Changing a nanobody against an FMN-dependent NADH-azoreductase

The target was an FMN-dependent NADH-azoreductase from unclassified Lentisphaerota, possibly one domain of it: MLNVLLLTGSPRPYGCSSSLAEVALEGMREAADIQVERVDAARLENKYRGCSSCYGCQPAKFRCMIHDATARLINRISDFQYIVLATPIYFFNISGQLKACTDRFMALCSYDDQGKVISPLQKIRLAAVVTSEGDAETSGLEVVELWLKWLSDFTGTAPIPILHKGNCCRDAGPAVREEELREKALAFGRSLIQ

The starting nanobody, numbered sequentially rather than by an antibody scheme, was: QVQLVESGGGVVQPGRSLRLSCAASGSISTFNAMGWYRQAPGKQRELVASINTGGDITNYADSVKGRFTISRDNSKNTMYLQMNSLKPEDTAVYYCYAVRLKSGRRYPSAVPIYWGQGTQVTVSS

Backbone model:
């Protein structure tokens, strides 16, 4: 049994990013026995709307010391083998709701005596499902890709695979069919296992 | 390099007040954060309060919120913890800490944490 966190950053619970992520989870179930915990970052209490920069986590080591629901999730992050981040692109980046939550990943980072970052995230596989109203070239996908790259590089995780769907909420395009998108998301989910 | 020295601990009756001080050997304006941990007998250290460089963002443990106030005076290189309405549960060794990121690179090689030696607070019931 693999524990998967689906962490969504959409203010719309039935929005494209959340729906596509659910199909990716179905793809993961085709490859392994998984248990999913779903957390909506938009509804998660976050006292300072991000990290307060108190650095109280550094003496505590891998524990955010702020008392809110976000810290409680962060402090049990090692319960999960997979984290699927699902977000629309809002104003050229991940949603503010998701960003406020993921800012707290600083609490999951420490340094060894050589100055190298150590983190429980190194034992967790991250993946992202990202949607946009526009196409990939004009939506800000490149910014999200860079953000994921730096997060991976800094924390020492494996590279973070991305499933992207543009023209999602307004997609009447003849080239994209619901069956084709569904199969792409299922294949993406299967590919996360292993 | 940086030394932090706590003072102001002691034995007091419940309901009374104490003010802890954490004096630094160097300028505290360069610390990214400062704060107080405490450790009661047989328990793990817990964060009591923290304060950022500017003094405008403070955090408190739920158990002390409304009773304790953290502050800093950069001109005296000293951080304070005003502890009002003390309870027997506040009995602990109180440690100040400070964090200063090393400058110069995007990935700092370490996040040095400086600790004081601790001061005992005992609230007799």

Every structure described here, and every rise, fall or tie, was a computational estimate rather than a measurement.

1. We begin with Y97->P/Y107->N/V111->G, for which predicted affinity fell against the starting design. All three changes lay in CDR3. Y97 had hydrogen-bonded to the backbone of target C54 and leaned on target P59, Y107 had grazed target F154, and V111 had rested against target Y111. The mutant could not be placed reliably on the target. Losing so much side-chain surface may have been the reason, but no single change could be blamed.

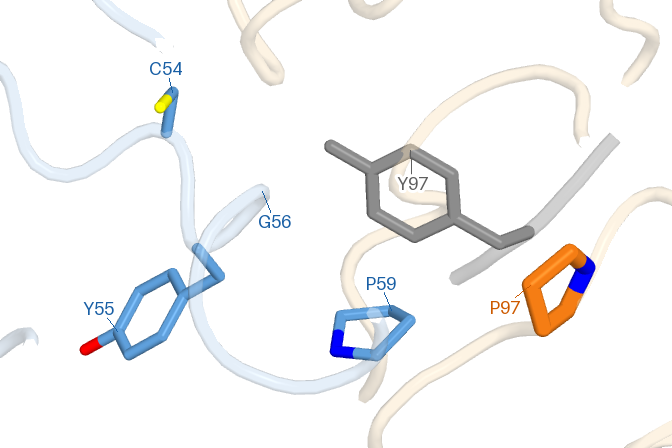
Y97->P near target C54, Y55, G56 and P59, with the old side chain in gray, the new one in orange and target residues in blue. In every panel, a dashed line is a polar contact in that particular model; the text counts only contacts that most of the models share.

2. Y97->P/I113->V was inferior to the start by the score. Binder I113, late in CDR3, had lain against target Q58 and P59, and once again no dependable binding pose emerged. Suspicion fell on the change shared with the first mutant, since proline has neither tyrosine's aromatic face nor its hydroxyl, and it constrains the backbone.

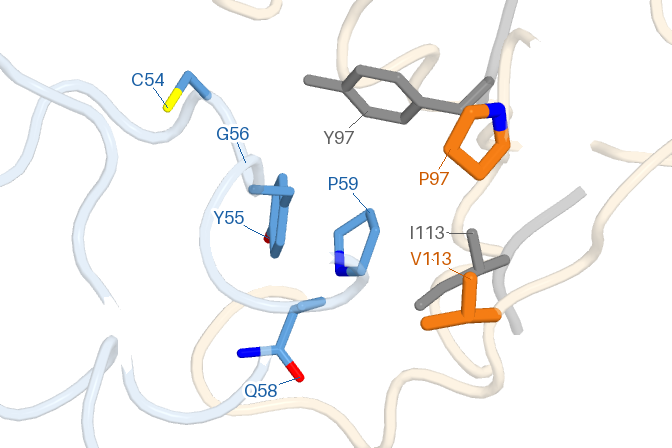
I113->V and Y97->P beside target C54, Y55, G56, Q58 and P59.

3. With N59->D, predicted affinity fell. This CDR2 asparagine had hydrogen-bonded to target Y48 and touched both that ring and target I66. Aspartate is nearly the same shape, yet the model could not settle on a complex. Perhaps a charged group was too costly to bury there, or the amide's ability to donate a hydrogen bond was missed.

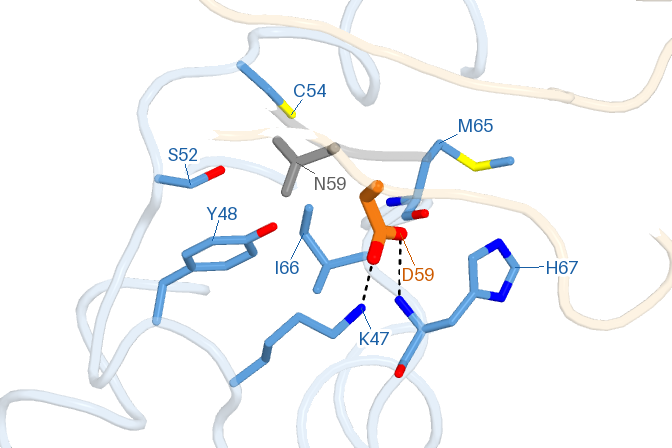
N59->D among target K47, Y48, S52, C54, M65, I66 and H67.

4. Y97->W raised predicted affinity and became the running best. Tryptophan gave up the hydrogen bond to target C54 but spread across target Y55, G56 and P59, suggesting that a broad ring was worth more here than a hydroxyl. The surroundings shifted too: binder Y37 reached target M65, and binder S50 and N59 met target C54. Meanwhile, binder T58 lost its backbone hydrogen bond to target Y48, and N59 left target I66.

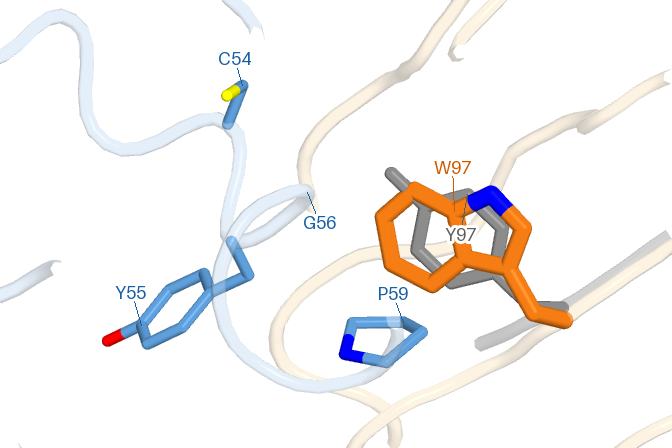
Y97->W with target C54, Y55, G56 and P59.

5. Next came N32->Y/Y107->E, which was inferior by the score to the running best. N32, in CDR1, had held no consistent contact in that design, and binder Y107 had only brushed target F154. The mutant's position on the target was uncertain. An acid near a hydrophobic surface may have been unwelcome, as may the added bulk in CDR1, but the old contacts did not settle the matter.

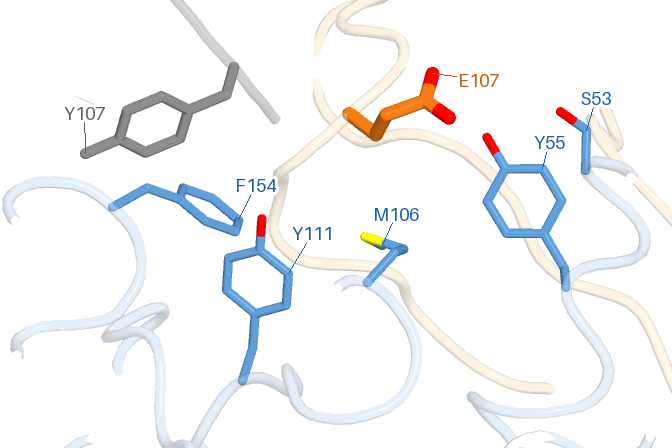
Y107->E, with the mutant laid onto the earlier design's pose, near target S53, Y55, M106, Y111 and F154.

6. Predicted affinity fell with N32->D. Unlike the asparagine, the aspartate lay against target Y55. Binder Y37 gained contact and a backbone hydrogen bond with target A60, and binder I57 reached target Y48. However, Y37 left target M65, and binder S50 and N59 both left target C54. The new contacts apparently did not repay those losses, or the cost of putting a charge against an aromatic ring.

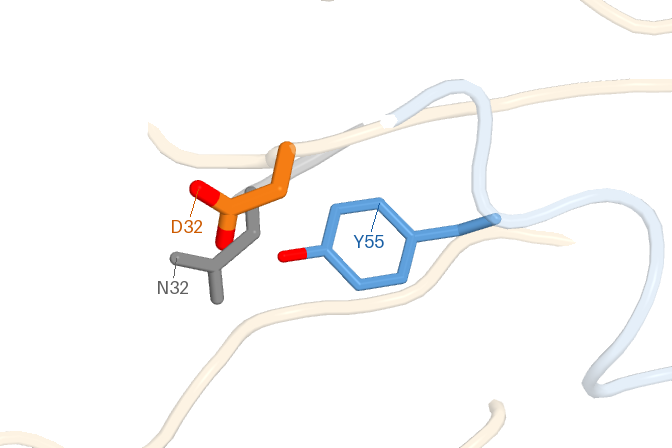
N32->D next to target Y55.

7. N59->H/I113->V was superior by the score and took over as the running best. Histidine kept the asparagine's hydrogen bond to target S52 and its contact with target C54, while also lying against target Y48 and S52. V113 covered target Q58 and P59 as isoleucine had, and binder S50 slipped away from target C54. A ring that can also hydrogen-bond plausibly suited this partly polar target loop, although the two changes were not tested apart.

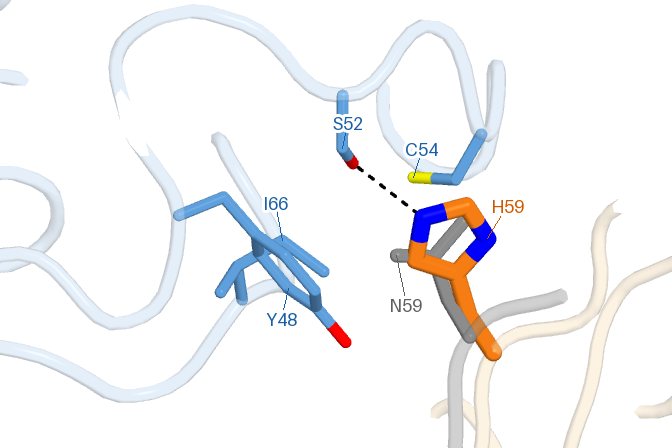
N59->H with target Y48, S52, C54 and I66.

8. P108->V left predicted affinity essentially unchanged and was not kept. The CDR3 proline had touched target M106 and F154, and its backbone had hydrogen-bonded to target Y111. Valine preserved that bond but lost the two side-chain contacts, while binder Y107 moved against target F154. The neighbor may have made up the difference.

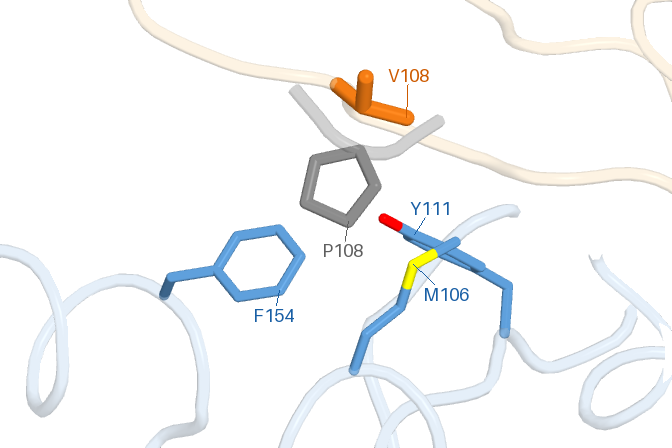
P108->V near target M106, Y111 and F154.

9. For S50->P, predicted affinity rose, giving a new running best. Serine at this CDR2 position had hardly reached target C54, whereas proline sat against it. Binder T58 gained contact with target S52 as binder H59 lost both its contact and its hydrogen bond there. A compact nonpolar ring probably matched the cysteine better than a hydroxyl did, and it may also have steadied CDR2.

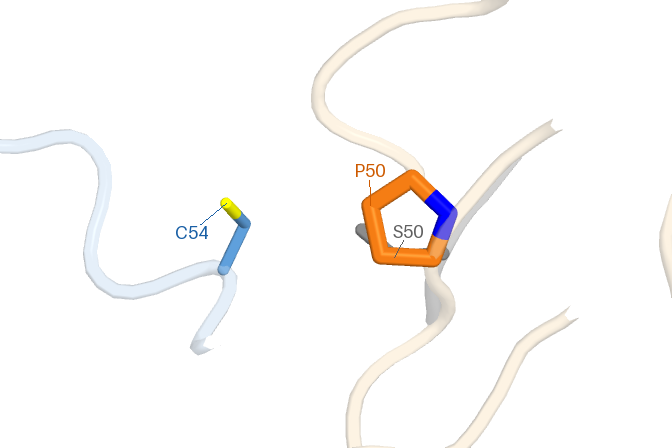
S50->P beside target C54.

10. R106->Y was superior by the score, and it too was carried forward. The arginine, in CDR3, had found no lasting partner. Tyrosine settled against W150 and F154 on a target helix, with no contacts gained or lost elsewhere. The likely explanation was that these two aromatic residues offered a surface better suited to another ring than to a flexible, charged chain.

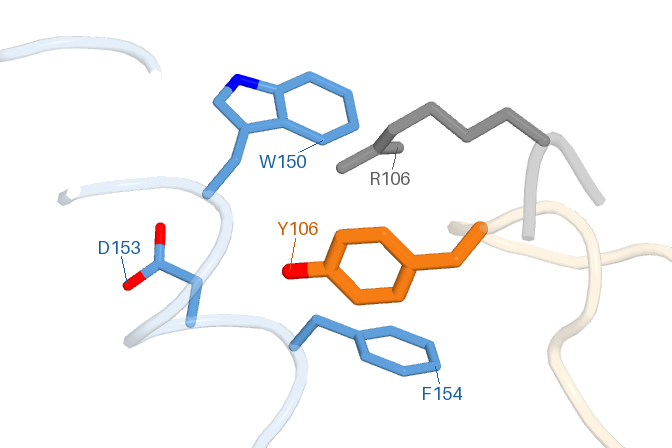
R106->Y, with the old binder laid onto the new pose, near target W150, D153 and F154.

11. With A33->I/T58->V/S109->G, predicted affinity rose, and this mutant became the running best. I33, in CDR1, met target Y55 as alanine had, but with a larger hydrophobic side chain. At binder position 58, the backbone hydrogen bond to target Y48, present again in the preceding best, disappeared, while valine touched target C54 as well as S52. G109, like the serine, only skimmed target Y111 and G115. Elsewhere, binder H59 traded contact with target C54 for a hydrogen bond to target Y48, P108 replaced V99 against target Y55, and binder A110 left target Y111. Closer nonpolar packing may have helped, but the gain belonged to the three changes together.

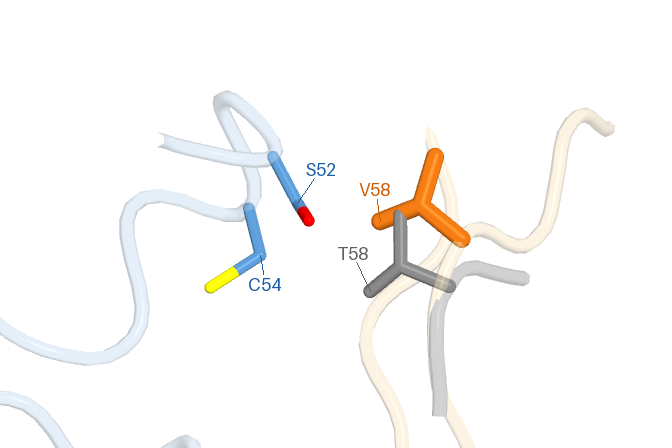
T58->V with target S52 and C54.

12. P50->Y/W97->V sent predicted affinity down sharply. Binder Y50 still touched target C54, but V97 retained only target P59, giving up Y55 and G56. Binder V99 also came against target P59, and binder V58 lost target S52 and C54. Removing the broad ring probably uncovered useful surface, while the bulky tyrosine may have pushed V58 away. Either could have contributed.

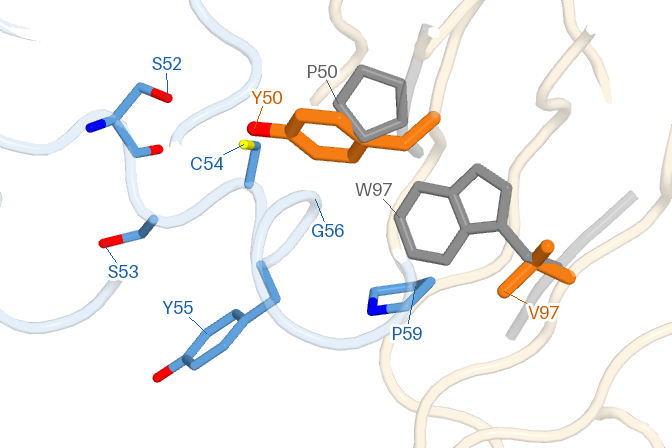
W97->V and P50->Y among target S52, S53, C54, Y55, G56 and P59.

13. V58->T/G109->A was about level with the running best by the score and was not adopted. Threonine only grazed target Y48, S52 and C54, where valine had sat against the latter two. A109 stayed as marginal to target Y111 and G115 as glycine had been, and binder P108 left target Y55. The tie suggested that these positions were tolerant and, indirectly, that I33 had mattered more in mutant 11.

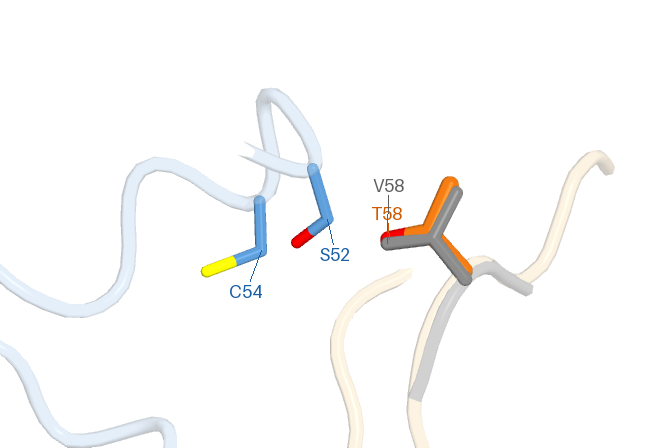
V58->T near target S52 and C54.

14. Under Y106->R, predicted affinity fell steeply. The tyrosine had by now covered target W150, D153 and F154, whereas arginine touched only F154 and formed no salt bridge with D153. Binder P108 swung from target Y55 to M106 and F154, binder V99 regained target Y55, and binder V111 lost target Y111. This reversal supported the inference from mutant 10 that the helix favored an aromatic partner.

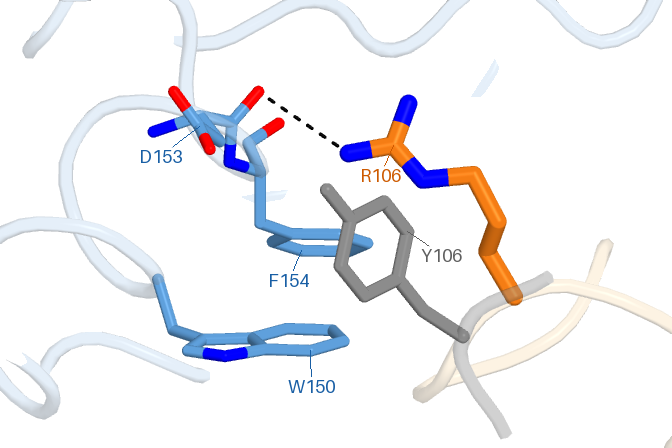
Y106->R with target W150, D153 and F154.

15. W97->Y was inferior by the score. Tyrosine held target P59 but not Y55 or G56, and its original hydrogen bond to target C54 did not return. Binder I33 picked up target C54, evidently without making up the loss. The smaller ring seemed unable to span what tryptophan had covered.

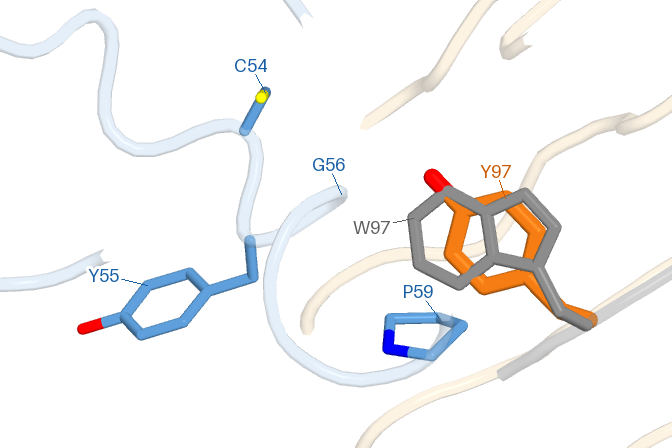
W97->Y beside target C54, Y55, G56 and P59.

The overall best was therefore mutant 11, carrying A33->I/S50->P/T58->V/N59->H/Y97->W/R106->Y/S109->G/I113->V. Its predicted affinity was far above that of the start, and its interface was modelled with confidence.

Its sequence was: QVQLVESGGGVVQPGRSLRLSCAASGSISTFNIMGWYRQAPGKQRELVAPINTGGDIVHYADSVKGRFTISRDNSKNTMYLQMNSLKPEDTAVYYCWAVRLKSGRYYPGAVPVYWGQGTQVTVSS

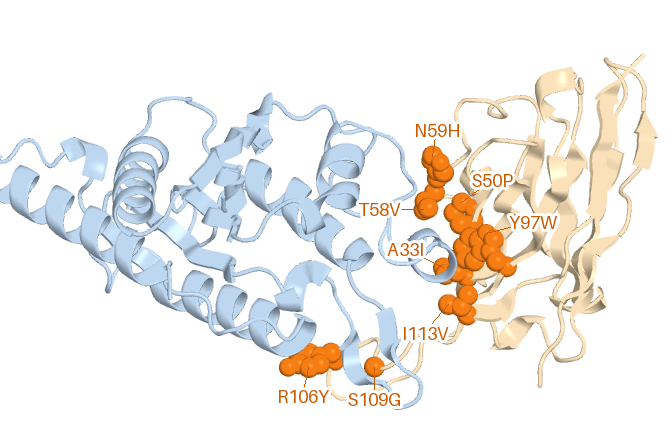
The whole final complex, with the target in pale blue, the binder in pale orange and side chains that differ from the start as orange spheres.

So what did this target want? The predictions favored, above all, two aromatic side chains on the binder: tryptophan at 97 across target Y55, G56 and P59, and tyrosine at 106 against target W150, D153 and F154. Around them lay mostly nonpolar packing. Binder I33, L101, P108 and V111 surrounded target Y55, while V113 and the framework residues Y37 and W115 gathered at target P59, and Y37 and L47 covered target M65. In CDR2, the predictions favored proline at 50 against target C54 and, with less certainty, histidine at 59 against target Y48 and I66.

Polar links completed the modelled interface: hydrogen bonds from binder H59 to target Y48, from Y37 to the backbone of target G56 and from the P108 backbone to target Y111, plus a salt bridge between binder D62 and target K47. Binder positions 58, 108 and 109 appeared to tolerate the modest swaps tried. The predictions argued against anything smaller than tryptophan at 97, arginine at 106, and aspartate at 32 or 59.